Nanobody replacements against a pyrimidine/purine nucleoside phosphorylase

The target is the pyrimidine/purine nucleoside phosphorylase of Hydrogenovibrio crunogenus.

Target sequence: MSQFENVTVVKAANVYYDGKVSSRTVLFADGSKKTLGLLLPGEYEFGTEAAEIMEMLAGDVDVLLPGETKWQSLSAGESFNVPANSKFGINVKTVADYCCSYID

Starting nanobody, numbered sequentially along the chain: EVQLVESGGRLVRTGGSLRLSCAASGFTAGIFNMGWFRQAPGKEREVVAAIIIALGEATHASFVKGRFTISRDNAKNTVYLQMNSLKPEDTAVYYCAASLVWRPGKLDGFSYWGQGTQVTVSS

Predicted starting complex, target first:
């Protein structure tokens, strides 16, 4: 089980899709941030400002990456990234847990 | 249109060095992982090295460890394979490949391939 040490956790949740997606922001000493989130089953679309790496910690999802027409299945331990100023689709089949890292 | 274009393959002598390049273009999605594969005549294609583009984390096959190094230049969407101490056994067509996702423990996830560049190592 991986963990973060010596970080600041923002108390207020980030909430999307009427509570079906929620996350907490984690701030690191070097000024970088990540979010730890939970997605309930459902279909969602998310936009990006910064580039993101999405690491799946639990659950089964299908993702549709920008410019692609084929969905890719991902589960715990698997990852994808999304460029800055872009969008991706995610179909959550079982309750999913993730860590999102923000790049640049 | 998406493309992976290898360059740098040529004839070199045993003990020599060579640098291969692979430029990626036309991708709207972010490439997660890029790698080098090789195929010698009569043999199956095998992984040589791979790198996670956003993180710079590299993995090398045991048979090339210490001799070959994969690296990246994200500004150019390019990966390199520095090949040192070349042996006749390294003679092969070298292929660049890319994957949009990372699935550790699943070795066959690369969906995009270049046309290959020939490396020939003479005695």
């Amino acid at each position: 089980m991986s963990q973060f040490e010596n970080v600041t956790v923002v108390k207020a949740a980030n909430v999307y899709y009427d509570g079906k997606v929620s996350s907490r922001t984690v701030l690191f000493a070097d000024g970088s941030k990540k979010t730890l989130g939970l997605l309930l089953p459902g279909e969602y679309e998310f936009g990006t400002e910064a580039a993101e790496i999405m690491e799946m910690l639990a659950g089964d999802v299908d993702v549709l990456l920008p410019g692609e027409t084929k969905w890719q299945s991902l589960s715990a331990g698997e990852s994808f990234n999304v460029p800055a100023n872009s969008k991706f689709g995610i179909n959550v089949k079982t309750v999913a847990d993730y860590c999102c890292s923000y790049i640049d | 249109e998406v493309q992976l274009v290898e360059s740098g393959g040529r004839l070199v002598r045993t003990g020599g060095s060579l640098r291969l390049s692979c430029a990626a273009s036309g991708f709207t999605a972010g490439i997660f992982n890029m790698g080098w594969f090789r195929q010698a005549p009569g043999k199956e294609r095998e992984v040589v090295a791979a790198i996670i583009i956003a993180l710079g984390e590299a993995t090398h096959a045991s048979f090339v460890k210490g001799r070959f190094t994969i690296s990246r230049d994200n500004a150019k969407n390019t990966v390199y394979l520095q090949m040192n101490s070349l042996k006749p056994e390294d003679t092969a067509v070298y292929y660049c490949a890319a994957s949009l996702v990372w699935r550790p423990g699943k070795l066959d996830g690369f969906s995009y391939w270049g046309q290959g560049t020939q490396v020939t190592v003479s005695s």

All structures here are computed models, and the binding outcomes drawn from them are predictions, not measurements.

The first mutant, G30T in CDR1, is a predicted regression from the starting design. G30 only grazes target N81 and P83. Threonine rests against N81, but binder A29 loses its packing and backbone hydrogen bond with target P66, and binder F32 leaves target I53. A side chain that branches at its beta carbon, next to the backbone, may disturb the loop. The start remains the running best.

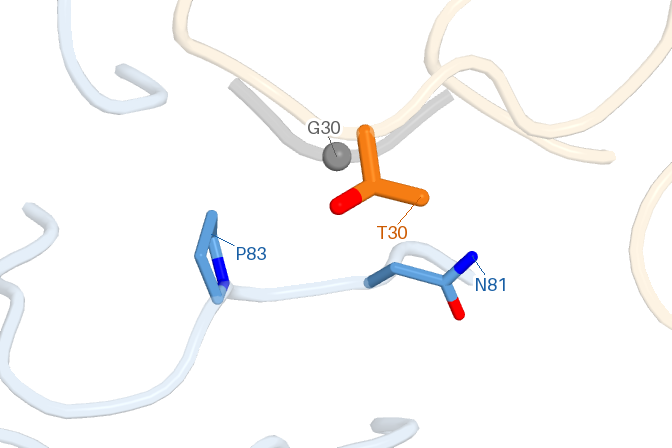
G30T beside target N81 and P83, with the old side chain gray, the new one orange and target residues blue. Throughout, dashed lines are the polar contacts of just the one model drawn; the description keeps to bonds found in a majority of the models.

It would seem that A54Y, in CDR2, leaves predicted affinity higher. Alanine hardly reaches target I53 and I103, whereas tyrosine lies against target A51 and N81. The ring probably covers surface that a methyl group is too short to reach. A54Y is carried forward.

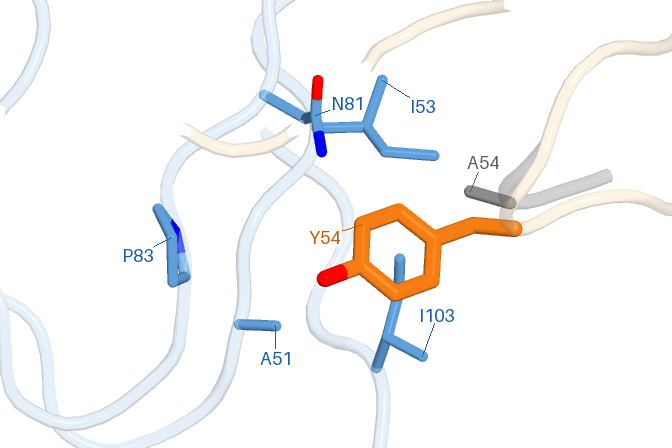
A54Y among target A51, I53, N81, P83 and I103.

The W102T mutant, in CDR3, is predicted to bind far more weakly than the running best. W102 leans on target S79, and their backbones share a hydrogen bond. With threonine, the model finds no reliable placement for the nanobody. Threonine could in principle make the same backbone bond, so the contacts leave the cause open. W102 stays.

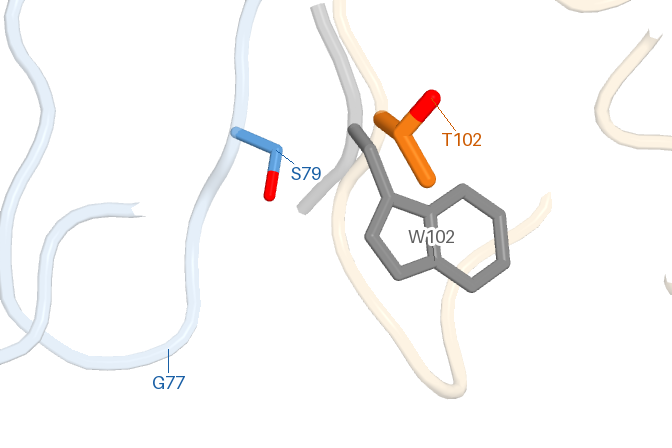
W102T beside target G77 and S79.

P104Q, also in CDR3, brings essentially no predicted change from the running best. Proline sits against target E78, while glutamine finds no lasting partner. Binder Y112 gains packing against target E68, but binder Y54, L55 and V101 lose theirs with target N81, I53 and Q72, respectively. The proline contact appears dispensable, though the replacement offers no advantage and is not kept.

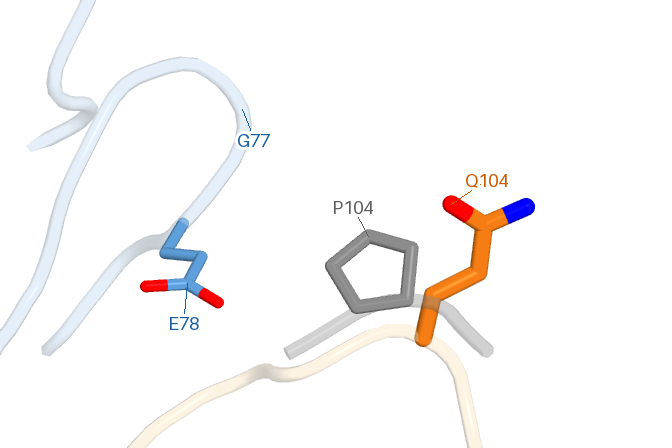
P104Q beside target G77 and E78.

G30I+L100W+V101T appears to leave predicted affinity much lower. In the running best, L100 lies against target L65 and E68, and V101 against target Q72 and L74. The mutant cannot be placed with confidence. Branching at 30, bulk at 100 or a hydroxyl facing target L74 could each do harm, but their effects cannot be separated. None is kept.

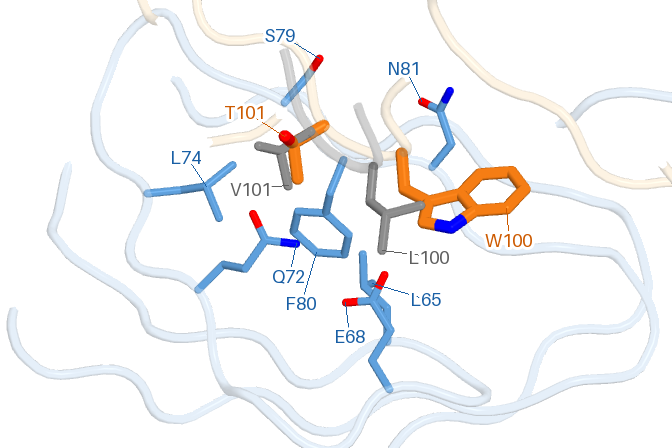
L100W and V101T near target L65, E68, Q72 and L74.

Built from the running best, the G30N mutant is the stronger binder in the prediction. Where glycine only skirts target N81 and P83, asparagine packs against both and hydrogen bonds to N81. Its small amide, able to donate and accept hydrogen bonds, seems to suit this partly polar patch. That apparently outweighs the packing lost by binder A29, Y54 and L55 with target P66, N81 and I53, respectively. The running best is now G30N+A54Y.

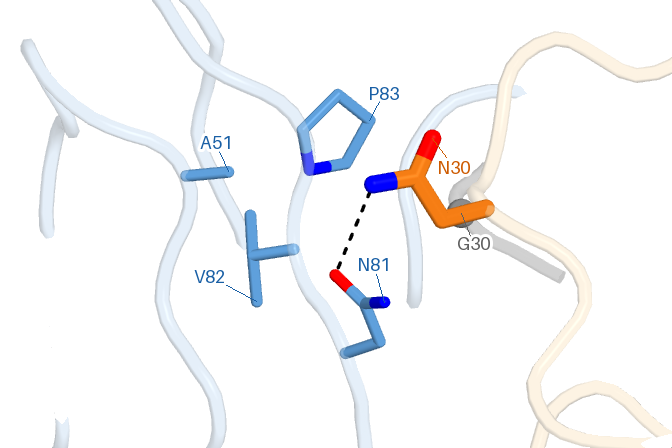
G30N among target A51, N81, V82 and P83.

N30S+V101S+K106R is a large predicted regression from the running best. It alters the N30 amide that bonds to target N81, the V101 packing against target Q72 and L74, and the K106 salt bridge to target E78 in CDR3. No dependable complex emerges. Arginine preserves the charge, whereas serine at 101 gives up nonpolar surface, making V101S a plausible but unproven cause. The set is dropped.

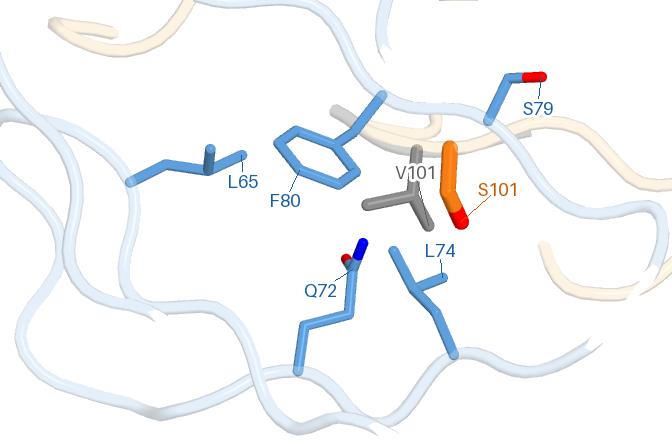
V101S near target L65, Q72, L74, S79 and F80.

It would seem that Y54W+W102N+P104T leaves computed affinity far lower. Beforehand, Y54 rests against target I53, W102 pairs with the backbone of target S79, and P104 brushes target G77 and E78. The mutant's position is too uncertain to read new contacts from it. A larger ring at 54 and a CDR3 without its rigid proline are both possible burdens, but no replacement can be singled out, and none is kept.

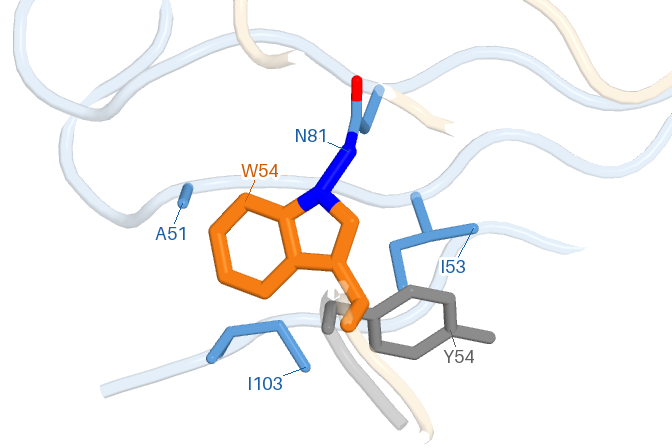
Y54W among target A51, I53, N81 and I103.

The N30S mutant is predicted to be neither clearly stronger nor weaker than the running best. Serine exchanges asparagine's contacts with target N81 and P83 for a hydrogen bond to the backbone of target P66. Binder A29 loses its own bond to that backbone, and binder T28 leaves target P66 and G67. A small polar residue here can apparently find alternative partners, so N30S alone is unlikely to explain the loss with N30S+V101S+K106R. N30 stays.

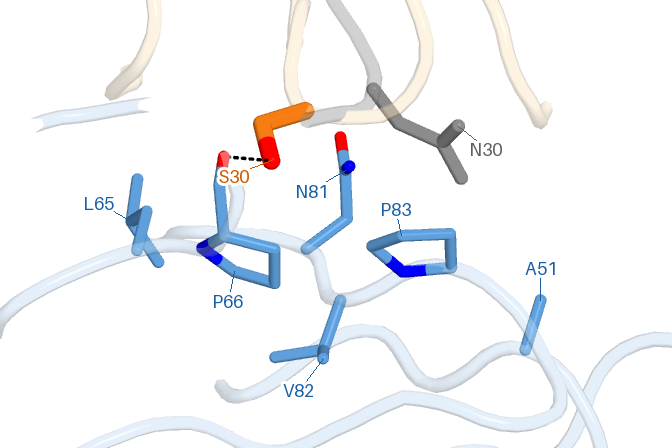
N30S near target L65, P66, N81 and P83.

V101I makes no appreciable difference to predicted binding. Isoleucine meets target Q72 and L74 just as valine does, while binder A29 gains packing with target P66 and binder P104 with target E78. Valine and isoleucine are both nonpolar and beta-branched, which may be why either serves. The running best keeps V101.

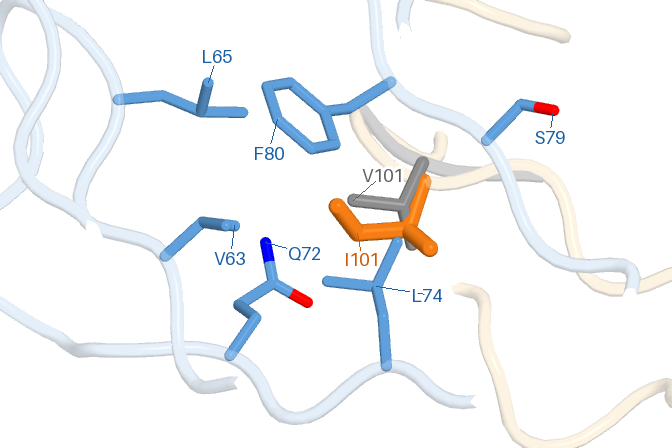
V101I near target V63, L65, Q72 and L74.

W102N on its own seems to leave predicted affinity about where it was. Asparagine gives up tryptophan's packing against target S79 but retains the bond between the backbones. This suggests that the large ring is unnecessary, and that threonine's trouble comes from something other than its smaller size, perhaps its shape. The running best is unchanged.

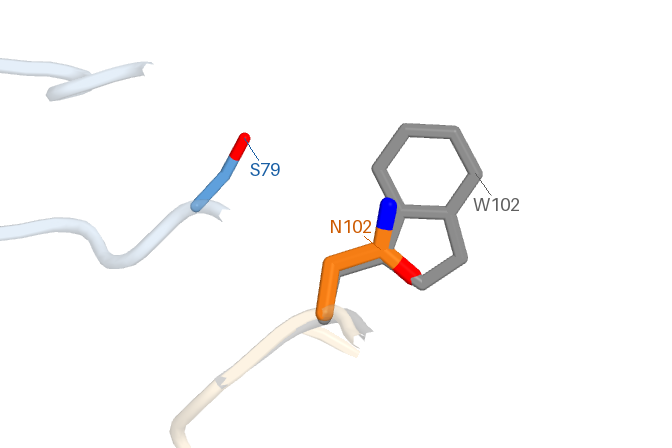
W102N beside target S79.

Built from the running best, the E57R+W102N+S111D mutant is the stronger predicted binder. Position 57 in CDR2 has no persistent target contact before or after. N102 keeps the backbone bond to target S79, and D111 in CDR3 just reaches target Q72, where serine had no steady contact. More changes in CDR1: A29 settles against target P83, and N30 gains packing with target L65 and a bond to the backbone of target P66. Binder T28 leaves target P66 and G67, and A29 loses its backbone bond to P66. Altered charges may contribute at a distance, but the contacts do not assign the gain to any one replacement. All three are carried forward.

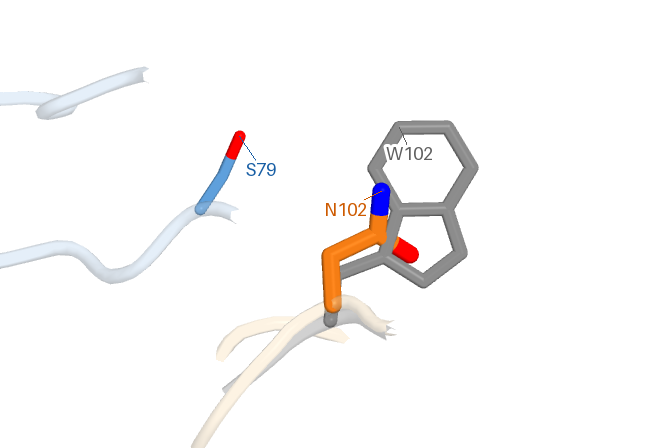
W102N, as part of E57R+W102N+S111D, beside target S79.

N102Y is a large predicted regression from the running best, although tyrosine preserves the backbone bond to target S79. In CDR1, T28 returns to target P66 and G67, A29 leaves target P83, and N30 trades target L65 and P66 for P83. This reversal may matter, but the local contacts do not explain so large a loss. Nor does bulk alone, since tryptophan is tolerated in earlier designs. N102 stays.

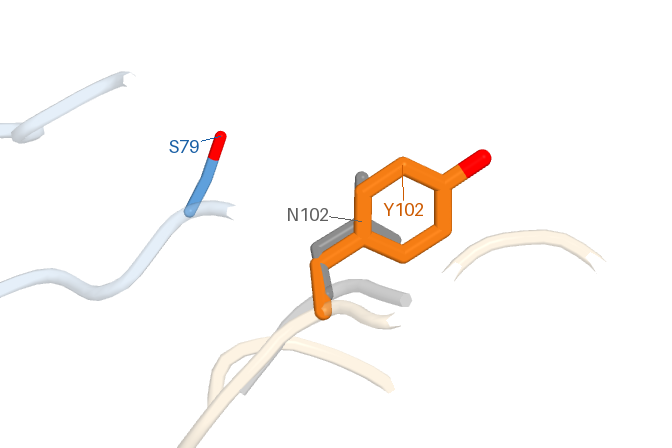
N102Y beside target S79.

It would seem that A29M+N30V+D111K leaves modelled affinity lower. M29 loses alanine's contact with target P83. V30 only grazes target I103, giving up asparagine's packing with target L65 and its hydrogen bonds to target P66, E68 and N81. Position 111 swaps a glancing contact with target Q72 for one with E68. The nanobody shifts, so that its I31 and N33 bond to target N81 while its F32 leaves target I53, S79 and F80. Losing the N30 and F32 contacts plausibly explains the decline, though no replacement is isolated. The set is dropped.

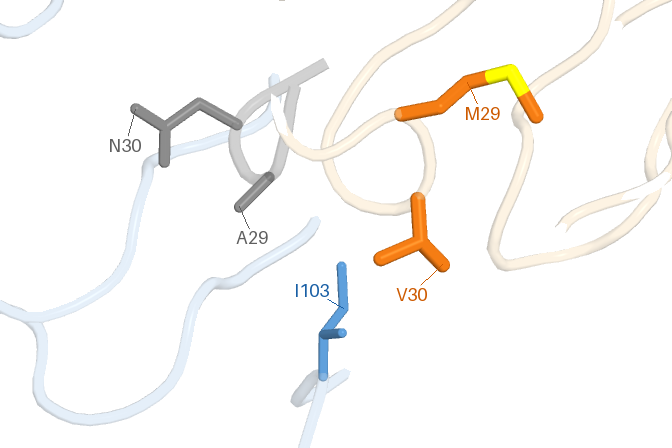
N30V and A29M with target I103, the old binder laid onto the new pose.

The V101H mutant is expected to be a far weaker binder than the running best. Valine fits against target Q72 and L74, while histidine yields no trustworthy arrangement of the complex. Its flat, polar ring is probably a poor substitute for a compact hydrocarbon beside the target's leucine. V101 stays.

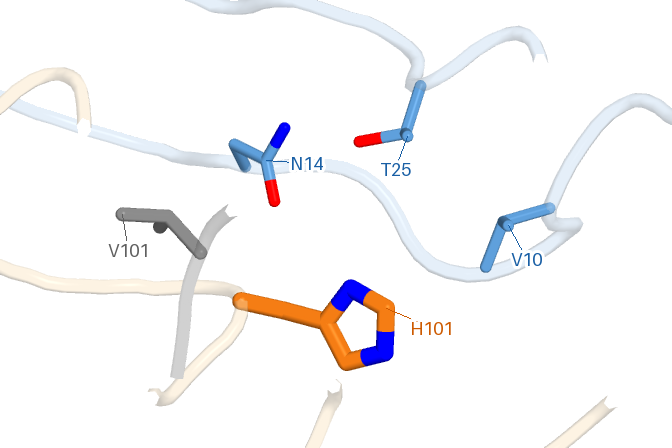
V101H with target V10, N14 and T25, the old binder laid onto the new pose.

V101L is a large predicted regression as well, with no reliable complex in which to trace the contacts with target Q72 and L74. Leucine has the same size as the tolerated isoleucine and is also nonpolar, but it branches one carbon farther from the backbone. The site therefore seems to need a particular shape as well as hydrophobicity. The replacement is not kept.

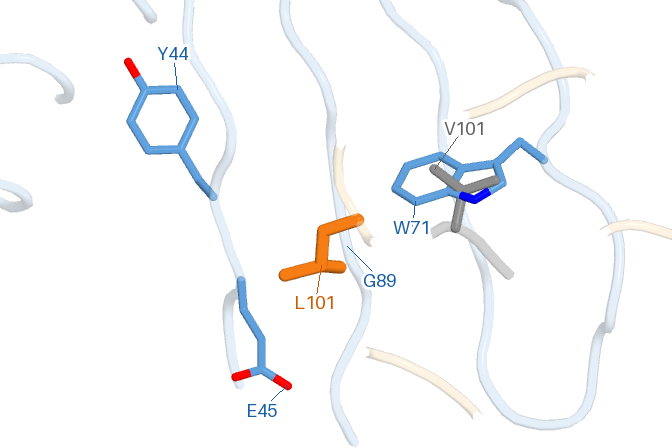
V101L with target Y44, E45, W71 and G89, the old binder laid onto the new pose.

N30S+V101S+N102Y appears to leave predicted affinity much lower. It changes the residues that bond to target P66, E68 and N81, lie against target Q72 and L74, and pair with target S79, and the model cannot settle on a placement. N102Y alone already causes a large loss, so this mutant says little about either serine. The running best stands.

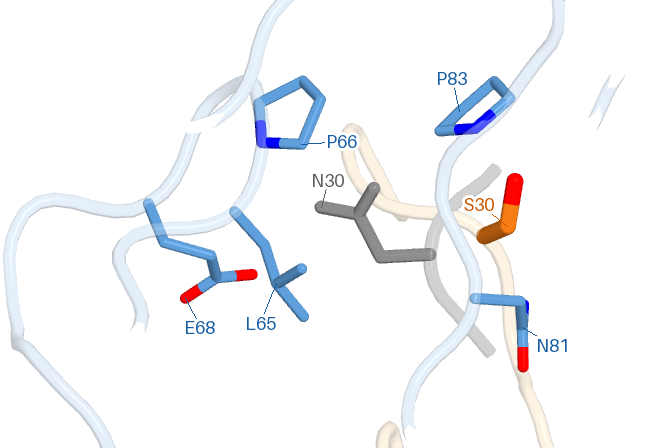
N30S among target L65, P66, E68, N81 and P83.

Built from the running best, the CDR1 mutant F32H is the weaker predicted binder. Phenylalanine spans target I53, S79, F80 and N81. Histidine still lies against S79 and F80 and adds hydrogen bonds to S79 and N81, but no longer covers I53. Binder A29 takes over from N30 in making a backbone bond to target N81, and binder Y54 leaves target A51. The new polar bonds probably fail to repay the lost nonpolar packing and the cost of stripping water from histidine. F32 stays.

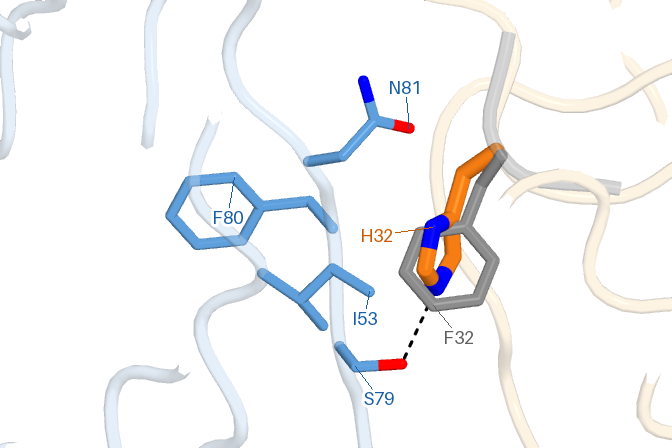
F32H among target I53, S79, F80 and N81.

The best design overall is G30N+A54Y+E57R+W102N+S111D. Its interface is modelled with confidence, and it is predicted to bind far better than the start.

Final sequence: EVQLVESGGRLVRTGGSLRLSCAASGFTANIFNMGWFRQAPGKEREVVAAIIIYLGRATHASFVKGRFTISRDNAKNTVYLQMNSLKPEDTAVYYCAASLVNRPGKLDGFDYWGQGTQVTVSS

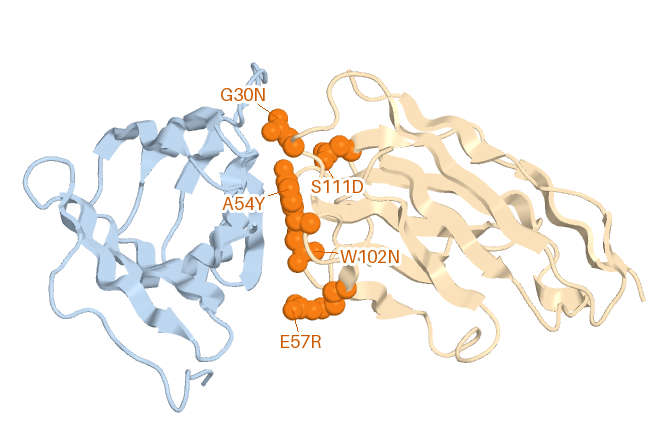
The final complex, with the target pale blue, the binder pale orange and side chains that differ from the start as orange spheres.

The predictions favor a binder that combines closely fitted nonpolar side chains with polar contacts along the target strand from E78 to N81. At binder 32 they prefer phenylalanine to histidine over target I53 and F80. At 101 they favor a nonpolar, beta-branched residue, valine or isoleucine, against target Q72 and L74. Tyrosine at 54, reaching target A51 and N81, and asparagine at 30, bonding around target P66, E68 and N81, each help as single replacements. Serine does about as well as asparagine at 30 in the one direct comparison.

The favored CDR3 pairs its backbone at 102 with target S79, using asparagine or, in earlier designs, tryptophan. It also sets L100 against target L65 and offers the positive charges of R103 and K106 to target E78, although no single replacement tests these three. E57R and S111D are supported only together with W102N.

The predictions argue against threonine at 30, histidine at 32, leucine or histidine at 101, and threonine or tyrosine at 102. Positions 101 and 102 call for the most care, since even a change as modest as valine to leucine can bring a large loss in predicted binding.